The target is a DUF2795 domain-containing protein from Cupriavidus.

Target sequence: MANDKRPQGNPRPDRWDPDALGQALRGLDYPATRGALISTARDNAADDAIVDALMGIPEQNYRNAAEVSEAVARQLGA

Starting nanobody, numbered sequentially along the chain: QVQLQESGGGLVQAGGSLRLSCAASGRISSNFIMGWFRQAPGKEREFVAAVYWSSGFAYYADSVKGRFTISRDNAKNTVFLQMNSLKPEDTAVYYCAGREDPFLSTREEYYDYWGKGTQVTVSS

Folding the sequences together gives this model.
Amino acid sequence: MANDKRPQGNPRPDRWDPDALGQALRGLDYPATRGALISTARDNAADDAIVDALMGIPEQNYRNAAEVSEAVARQLGA
Amino acid sequence: QVQLQESGGGLVQAGGSLRLSCAASGRISSNFIMGWFRQAPGKEREFVAAVYWSSGFAYYADSVKGRFTISRDNAKNTVFLQMNSLKPEDTAVYYCAGREDPFLSTREEYYDYWGKGTQVTVSS
Repeated sequence: MANDKRPQGNPRPDRWDPDALGQALRGLDYPATRGALISTARDNAADDAIVDALMGIPEQNYRNAAEVSEAVARQLGA
Repeated sequence: QVQLQESGGGLVQAGGSLRLSCAASGRISSNFIMGWFRQAPGKEREFVAAVYWSSGFAYYADSVKGRFTISRDNAKNTVFLQMNSLKPEDTAVYYCAGREDPFLSTREEYYDYWGKGTQVTVSS
């Protein structure tokens, strides 16, 4: 009864509601680190898919919401 | 309030190239994402490409990746779609769209501003 569901079929990026990422990051002050993004998303009860996406973006100082959105889009659309 | 007007559509042979332009009137803020959608006869309108107005970062549908290039010129308030290696299945009305939100979307219902569309016809 392993909980490791095999993941990697042909990649097709899952699309989550774009407004959900914005809601997940509401109240965040920029600039922000990846850790702050993840912490804020968890505090705002973001869906696991959003938190997982944030865990995959580069470690850097994000200056605004557009930079975060761009980083997430790169992860999902590559 | 932003108004969008596409131009550059036309008839082109398969394998050919075409460049679409989308002129925006009004002020485009750094929070805009501009995009192109297309609708072939009898099909739902589908996402083609988007560009972040502030950074120029571009994102593409898989079906056009490597063939199409979206870009923008901030000084001219204009978005472009360079379409290379065109195929008959690229035949559609192409729409320019704008989203005043920093978060990317490939779903048409999240775009607030729309042009009237320009026809692209790719003959074999």

All structures and outcomes here are computed rather than measured, with each change judged by its predicted interface.

## Step 1

Q: What do L104F and T106R, both in the nanobody's CDR3, do to the starting design?

A: Predicted binding is stronger, and this becomes the baseline. Leu104 packs against target Ala73, while Phe104 also reaches Trp16, Val72 and Ala78, keeping the backbone hydrogen bond to Ser69. Arg106 lies against target Pro13, Asp14 and Ala78, where threonine has no steady contact. The added packing may outweigh a lost salt bridge between binder Arg99 and target Asp19.

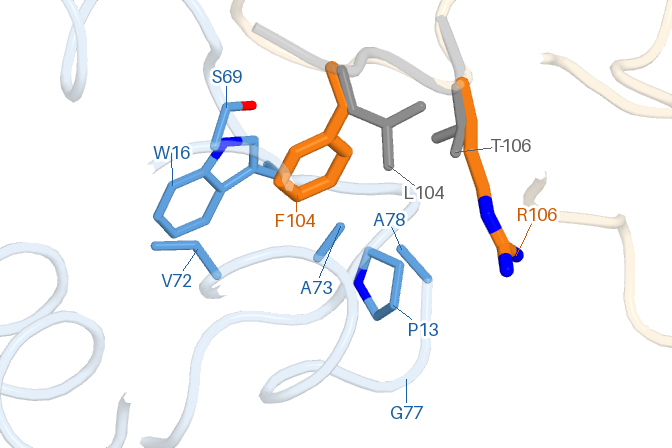
L104F and T106R near target Pro13, Trp16, Val72 and Ala78, with old side chains gray, new ones orange and target residues blue. Only one of the repeated predictions is pictured each time, with dashes for its possible hydrogen bonds; a bond that most other predictions lack is treated as absent in the text.

## Step 2

Q: How does the baseline take Y59D in CDR2 with R107T in CDR3?

A: It is predicted to bind far more weakly, so both are dropped. Tyr59 rests on target Ala78, and Arg107 grazes the stretch from Asp14 to Asp17. Shorter side chains may lose that reach, but no reliable complex emerges to show it.

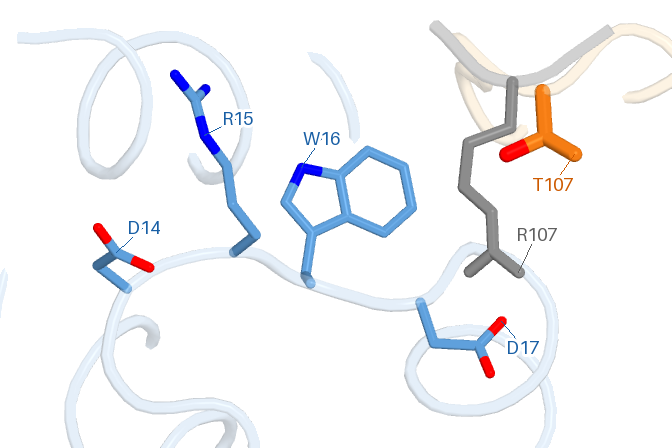
R107T beside target Asp14, Arg15, Trp16 and Asp17.

## Step 3

Q: What about F104R and Y110P in CDR3?

A: The pair comes out far behind in the prediction, with no trustworthy placement. Arginine puts a charge where Phe104 meets nonpolar target side chains. Proline cannot reproduce Tyr110's hydrogen bond to target Asp17, and it constrains the backbone. Either could be responsible.

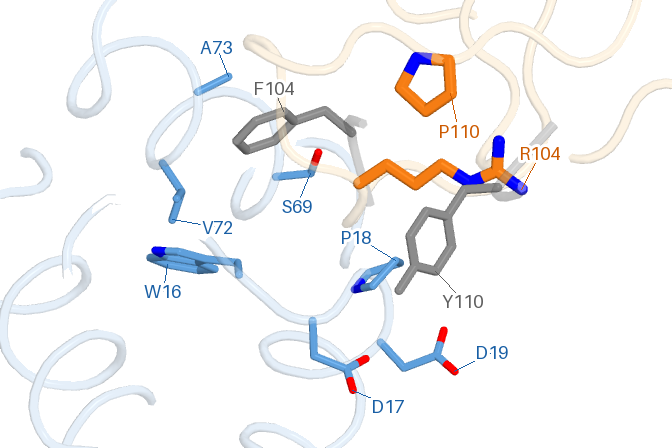
F104R and Y110P with target Trp16, Asp17, Pro18, Val72 and Ala73.

## Step 4

Q: What if Y59D and R107T are combined with Y110K?

A: Predicted binding is stronger, and all three join the baseline. The nanobody shifts. Asp59 leaves target Ala78 to pack against and hydrogen-bond with Trp16. Binder Thr107 and Ser105 hydrogen-bond to target Asp19, and Phe104 and Arg106 settle on Pro18, while CDR2 loses contacts with target Glu70 and Arg74.

Lys110 only brushes target Asp19 and Gln23, yet it alone separates this design from step 2. Giving up Tyr110's hold on target Asp17 and Pro18 may permit the new arrangement.

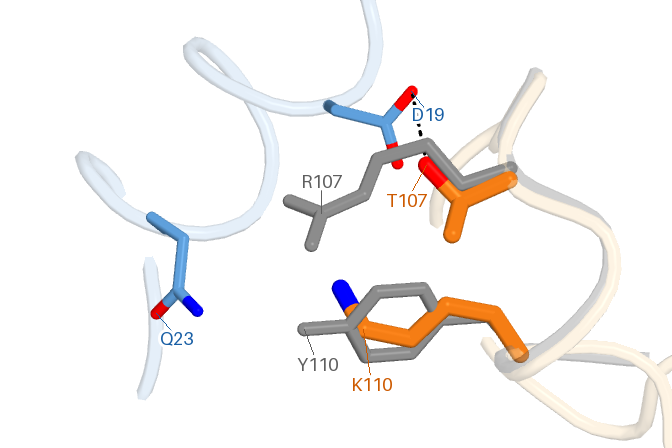
Y110K and R107T near target Asp19 and Gln23, with the old binder laid onto the new pose.

## Step 5

Q: Where do F57Y in CDR2 and P102E and K110R in CDR3 lead?

A: To weaker predicted binding, and the baseline stays. Arg110 forms a salt bridge with target Asp19, and Glu102 packs on Ala65, which proline only skims. But Tyr57 keeps just Glu70 of phenylalanine's target partners, losing Ala73. A new salt bridge does not guarantee an overall gain.

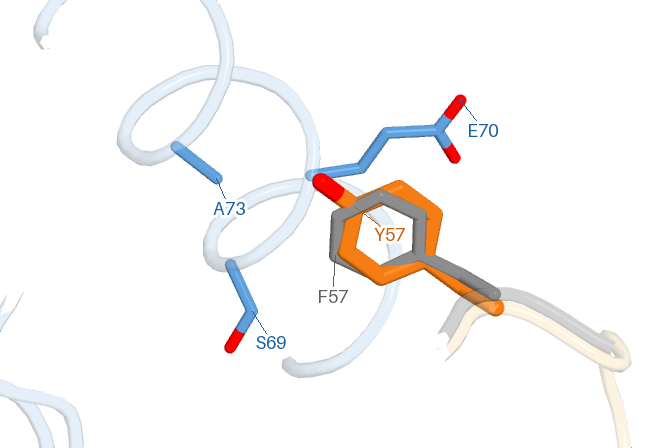
F57Y against target Ser69, Glu70 and Ala73.

## Step 6

Q: How do F57V and D59N fare in CDR2?

A: Far behind in the prediction, with no dependable pose. Valine may be too short to cover target Glu70 and Ala73 as Phe57 does, and asparagine removes the charge from the group bonded to target Trp16.

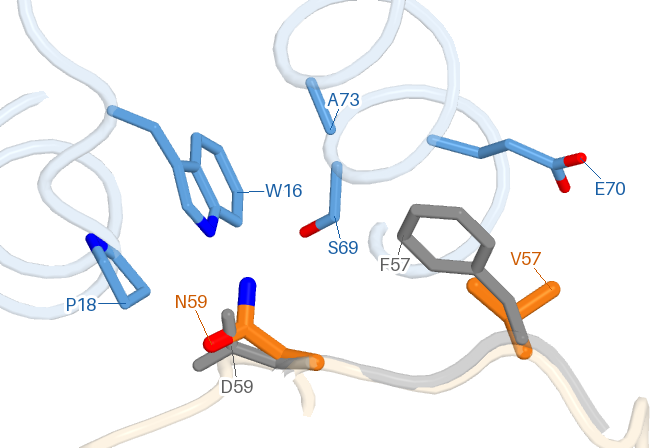
F57V and D59N near target Trp16, Glu70 and Ala73, with the variant laid onto the earlier design's pose.

## Step 7

Q: What follows from D59G and S105L?

A: Predicted binding is much weaker, and the placement is uncertain. Asp59 hydrogen-bonds to target Trp16 and Ser105 to target Asp19. Neither glycine nor leucine has a polar side chain to take over, which plausibly explains the drop.

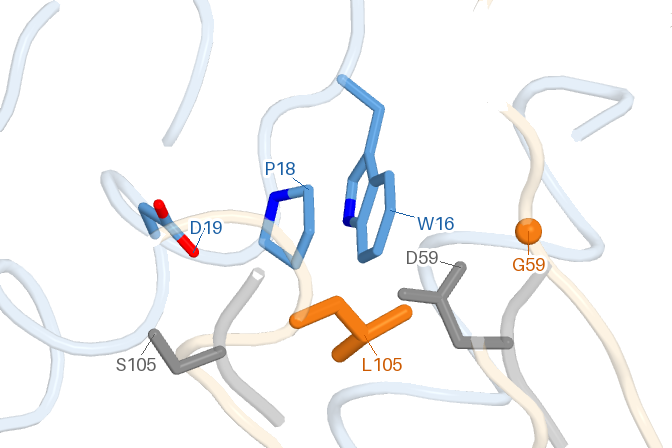
S105L and D59G with target Trp16, Pro18 and Asp19.

## Step 8

Q: What is the effect of Y52F and D59E in CDR2?

A: The design is predicted to bind much more weakly. Phe52 lacks the hydroxyl for Tyr52's hydrogen bond to target Ser69. Glu59 leaves target Trp16 and merely grazes Ala73 and Gly77. As the pose shifts, CDR2 regains contacts with target Glu70 and Arg74, but Arg106 loses its backbone hydrogen bond to target Asp19. Keeping the charge at 59 is not enough here.

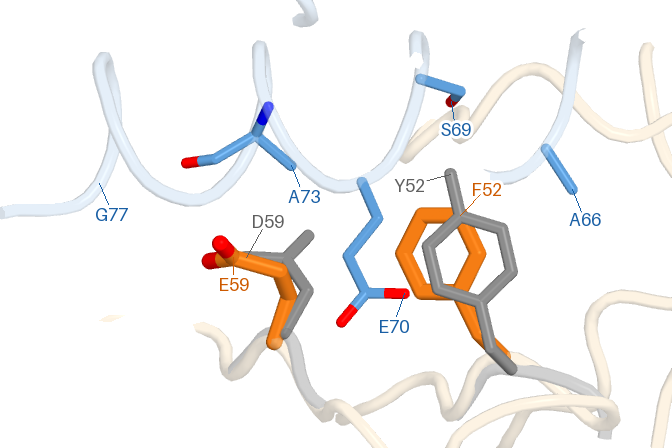
Y52F and D59E near target Ser69, Glu70, Ala73 and Gly77, with the old binder laid onto the new pose.

## Step 9

Q: And S55V in CDR2 with S105I in CDR3?

A: Predicted binding is far weaker, with no credible complex. Ser55 hardly meets target Ala66, whereas Ser105 hydrogen-bonds to target Asp19. Losing that hydroxyl is the likelier cause, though valine may contribute.

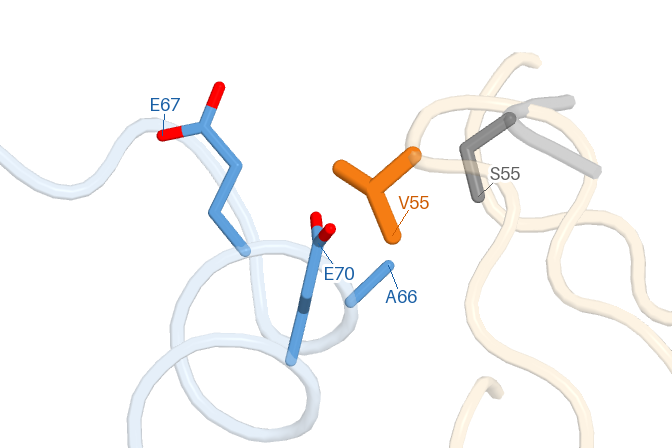
S55V beside target Ala66, Glu67 and Glu70.

## Step 10

Q: What happens when Y52F is paired with P102G?

A: The variant comes out behind in the prediction and is set aside. Phe52 packs against target Ala66, Ser69 and Glu70 without a hydrogen bond, and Gly102, like proline, makes only glancing contact. A shift brings CDR1 onto target Asn64 and Ala66 but breaks the hydrogen bonds from Asp59 to target Trp16 and Arg106 to target Asp19. As in step 8, those may matter more than the gains.

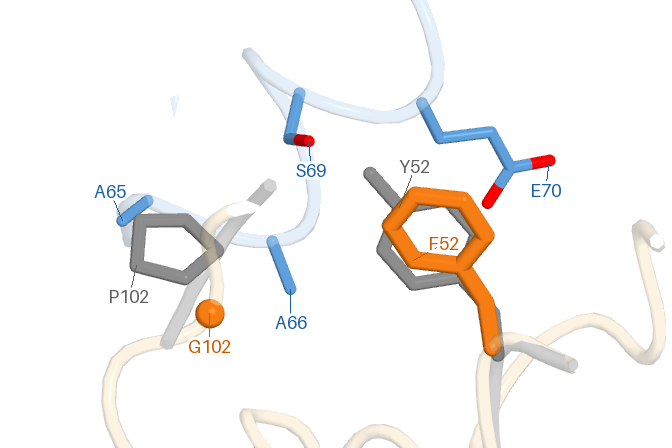
Y52F and P102G near target Ala65, Ala66, Ser69 and Glu70, with the old binder laid onto the new pose.

## Step 11

Q: What do W53L in CDR2 and P102N in CDR3 bring?

A: This design is predicted to bind far more tightly and becomes the baseline. Neither tryptophan nor leucine at 53 touches the target steadily, and Asn102 just brushes target Ala65. Binder Phe103 adds target Val68 to its packing. The loops may sit better, but the contacts do not explain so large a gain.

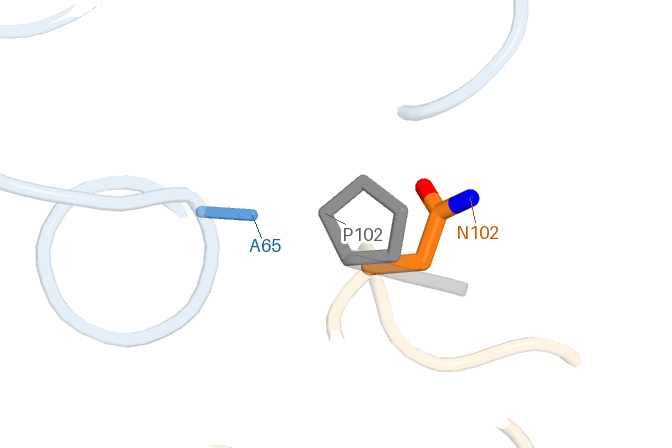
P102N beside target Ala65.

## Step 12

Q: How does CDR2 respond to Y52E, F57Y and D59S?

A: Predicted binding is much weaker, and no pose is convincing. Glutamate replaces a ring resting on target Ala66 and Ser69 with a negative charge near Glu70. Serine may fall short of target Trp16, and Tyr57 adds a hydroxyl near Ala73.

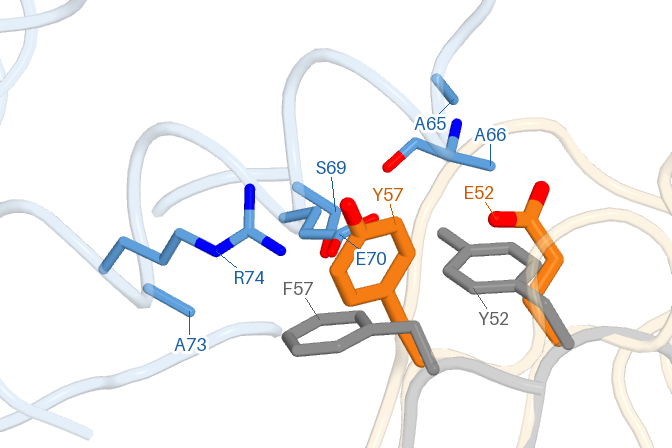
F57Y and Y52E near target Ala66, Ser69, Glu70 and Ala73, with the variant laid onto the earlier design's pose.

## Step 13

Q: What comes of D59K with S105Y?

A: They land far behind in the prediction, without a reliable structure. Lysine cannot accept a hydrogen bond from target Trp16 as aspartate can. Tyrosine keeps a hydroxyl at 105, but probably holds it too far out for target Asp19.

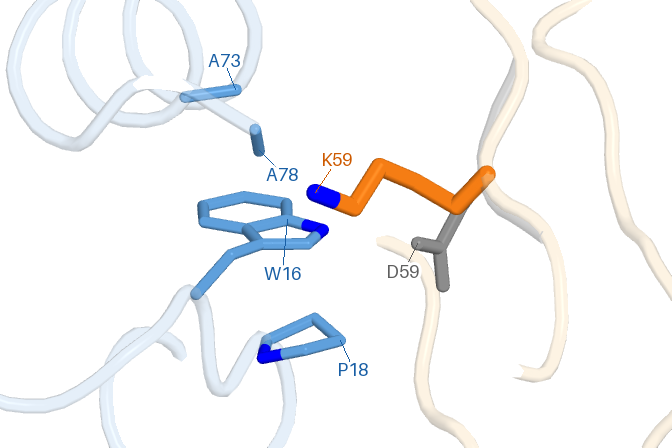
D59K near target Trp16, Pro18 and Ala73, with the variant laid onto the earlier design's pose.

## Step 14

Q: How do Y52F, F103Y and R106K compare with the baseline?

A: Despite their chemical similarity, predicted binding is far weaker and the pose is unresolved. Phe103 sits among target Leu21, Gly22, Leu25, Ala65 and Val68, a nonpolar patch where a hydroxyl may be costly to bury. Tyr52's packing on target Ser69 and Arg106's on Pro18 could also suffer.

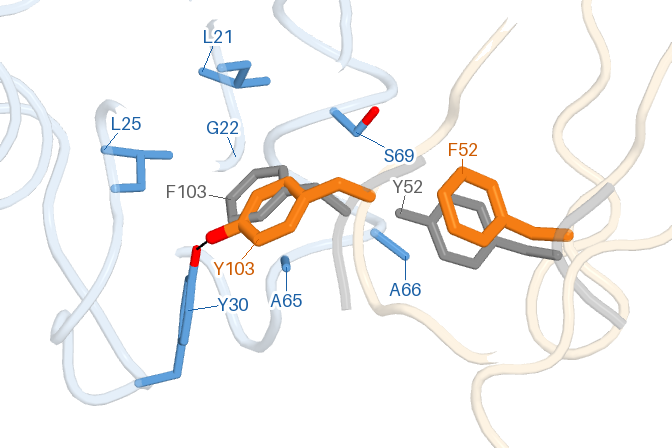
F103Y and Y52F with target Leu21, Gly22, Leu25, Ala65 and Ser69.

## Step 15

Q: What about N31Y in CDR1, together with D59E and S105K?

A: The variant is predicted to bind far more weakly, with no secure placement. Asn31 only skirts target Asn64 and Ala66. The longer side chains at 59 and 105 may overshoot target Trp16 and Asp19, even though lysine's charge complements the latter.

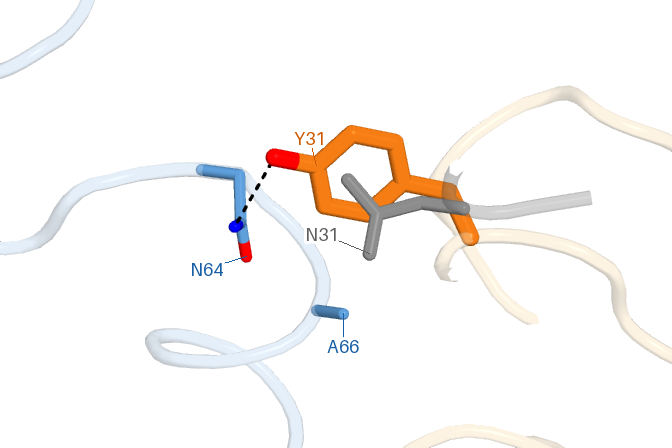
N31Y beside target Asn64 and Ala66.

## Step 16

Q: Where do F57M and F104W leave the design?

A: Far behind in the prediction, and without a dependable pose. Flexible methionine replaces a flat ring on target Glu70 and Ala73, and tryptophan may be too large where Phe104 meets target Pro18. Staying hydrophobic does not suffice for this pair.

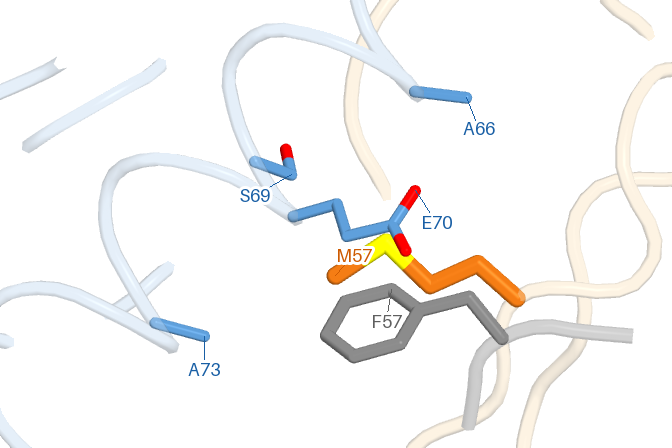
F57M against target Ala66, Ser69, Glu70 and Ala73.

## Step 17

Q: What do Y52L, S105R and T107W do?

A: Predicted binding is much weaker, and the complex is uncertain. Ser105 and Thr107 both hydrogen-bond to target Asp19, and bulky replacements may crowd it. Leucine also removes the ring lying on target Ala66 and Ser69.

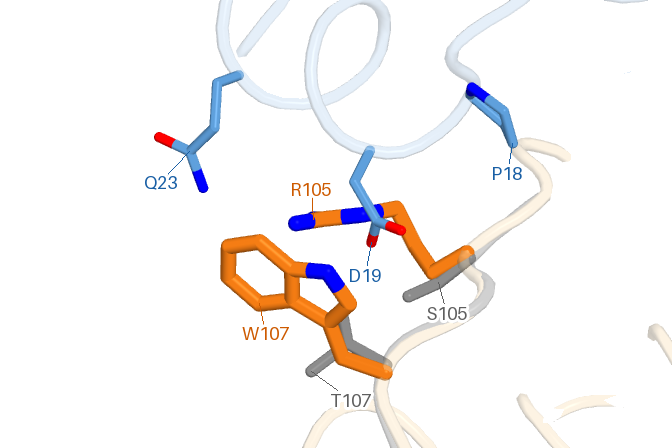
T107W and S105R near target Pro18, Asp19 and Gln23, with the variant laid onto the earlier design's pose.

## Step 18

Q: How does F57A with D59E turn out?

A: It comes out far behind in the prediction, with no trustworthy pose. Alanine strips away the ring covering target Glu70 and Ala73, and glutamate may again miss target Trp16, as in step 8.

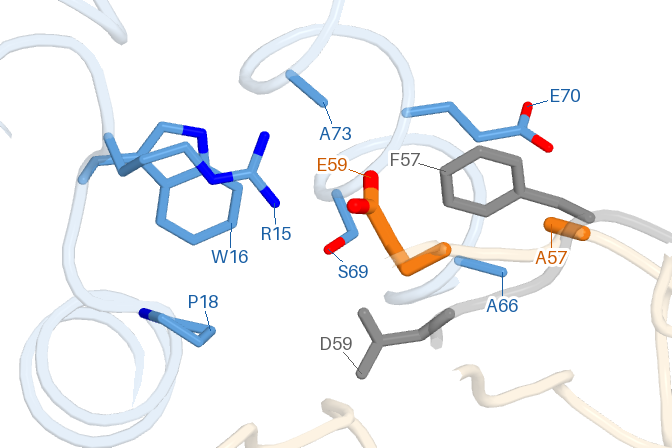
F57A and D59E with target Trp16, Glu70 and Ala73.

## What the target wants

The best design is that of step 11, carrying W53L, Y59D, P102N, L104F, T106R, R107T and Y110K. It has a confidently modelled interface and is predicted to bind far more tightly than the start.

Final sequence: QVQLQESGGGLVQAGGSLRLSCAASGRISSNFIMGWFRQAPGKEREFVAAVYLSSGFADYADSVKGRFTISRDNAKNTVFLQMNSLKPEDTAVYYCAGREDNFFSRTEEKYDYWGKGTQVTVSS

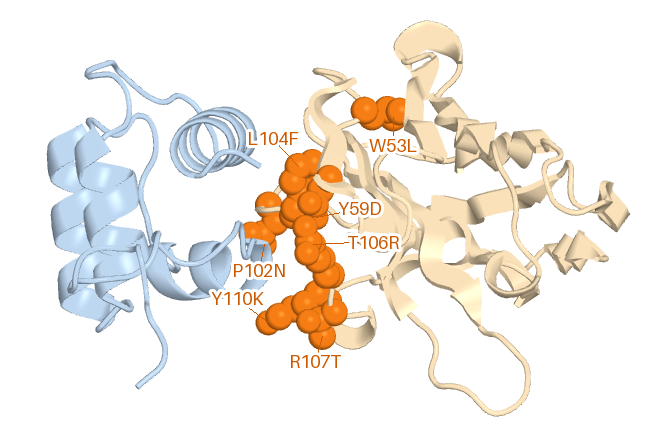
The whole final complex, with the target pale blue, the binder pale orange and side chains that differ from the start as orange spheres.

The predictions favor an interface carried by CDR3 and CDR2. In CDR3, Phe103 fills the target's nonpolar patch around Leu21, Leu25 and Val68, while Phe104 and Arg106 cover target Pro18. Small hydroxyl side chains at 105 and 107, along with the backbone of 106, hydrogen-bond to target Asp19. In CDR2, Tyr52 and Phe57 lay rings on the target helix from Ala66 to Ala73, and the short Asp59 bonds to target Trp16. Asp59 and Thr107 come out ahead only once Lys110 accompanies them, and Leu53 and Asn102 are favored as a pair despite little direct contact.

The predictions argue against bulk at 105, against replacing Phe57, Tyr52 or Asp59, and against trading the bonds to target Trp16 and Asp19 for contacts elsewhere. Because the changes come in groups, these are patterns across designs rather than verdicts on single residues.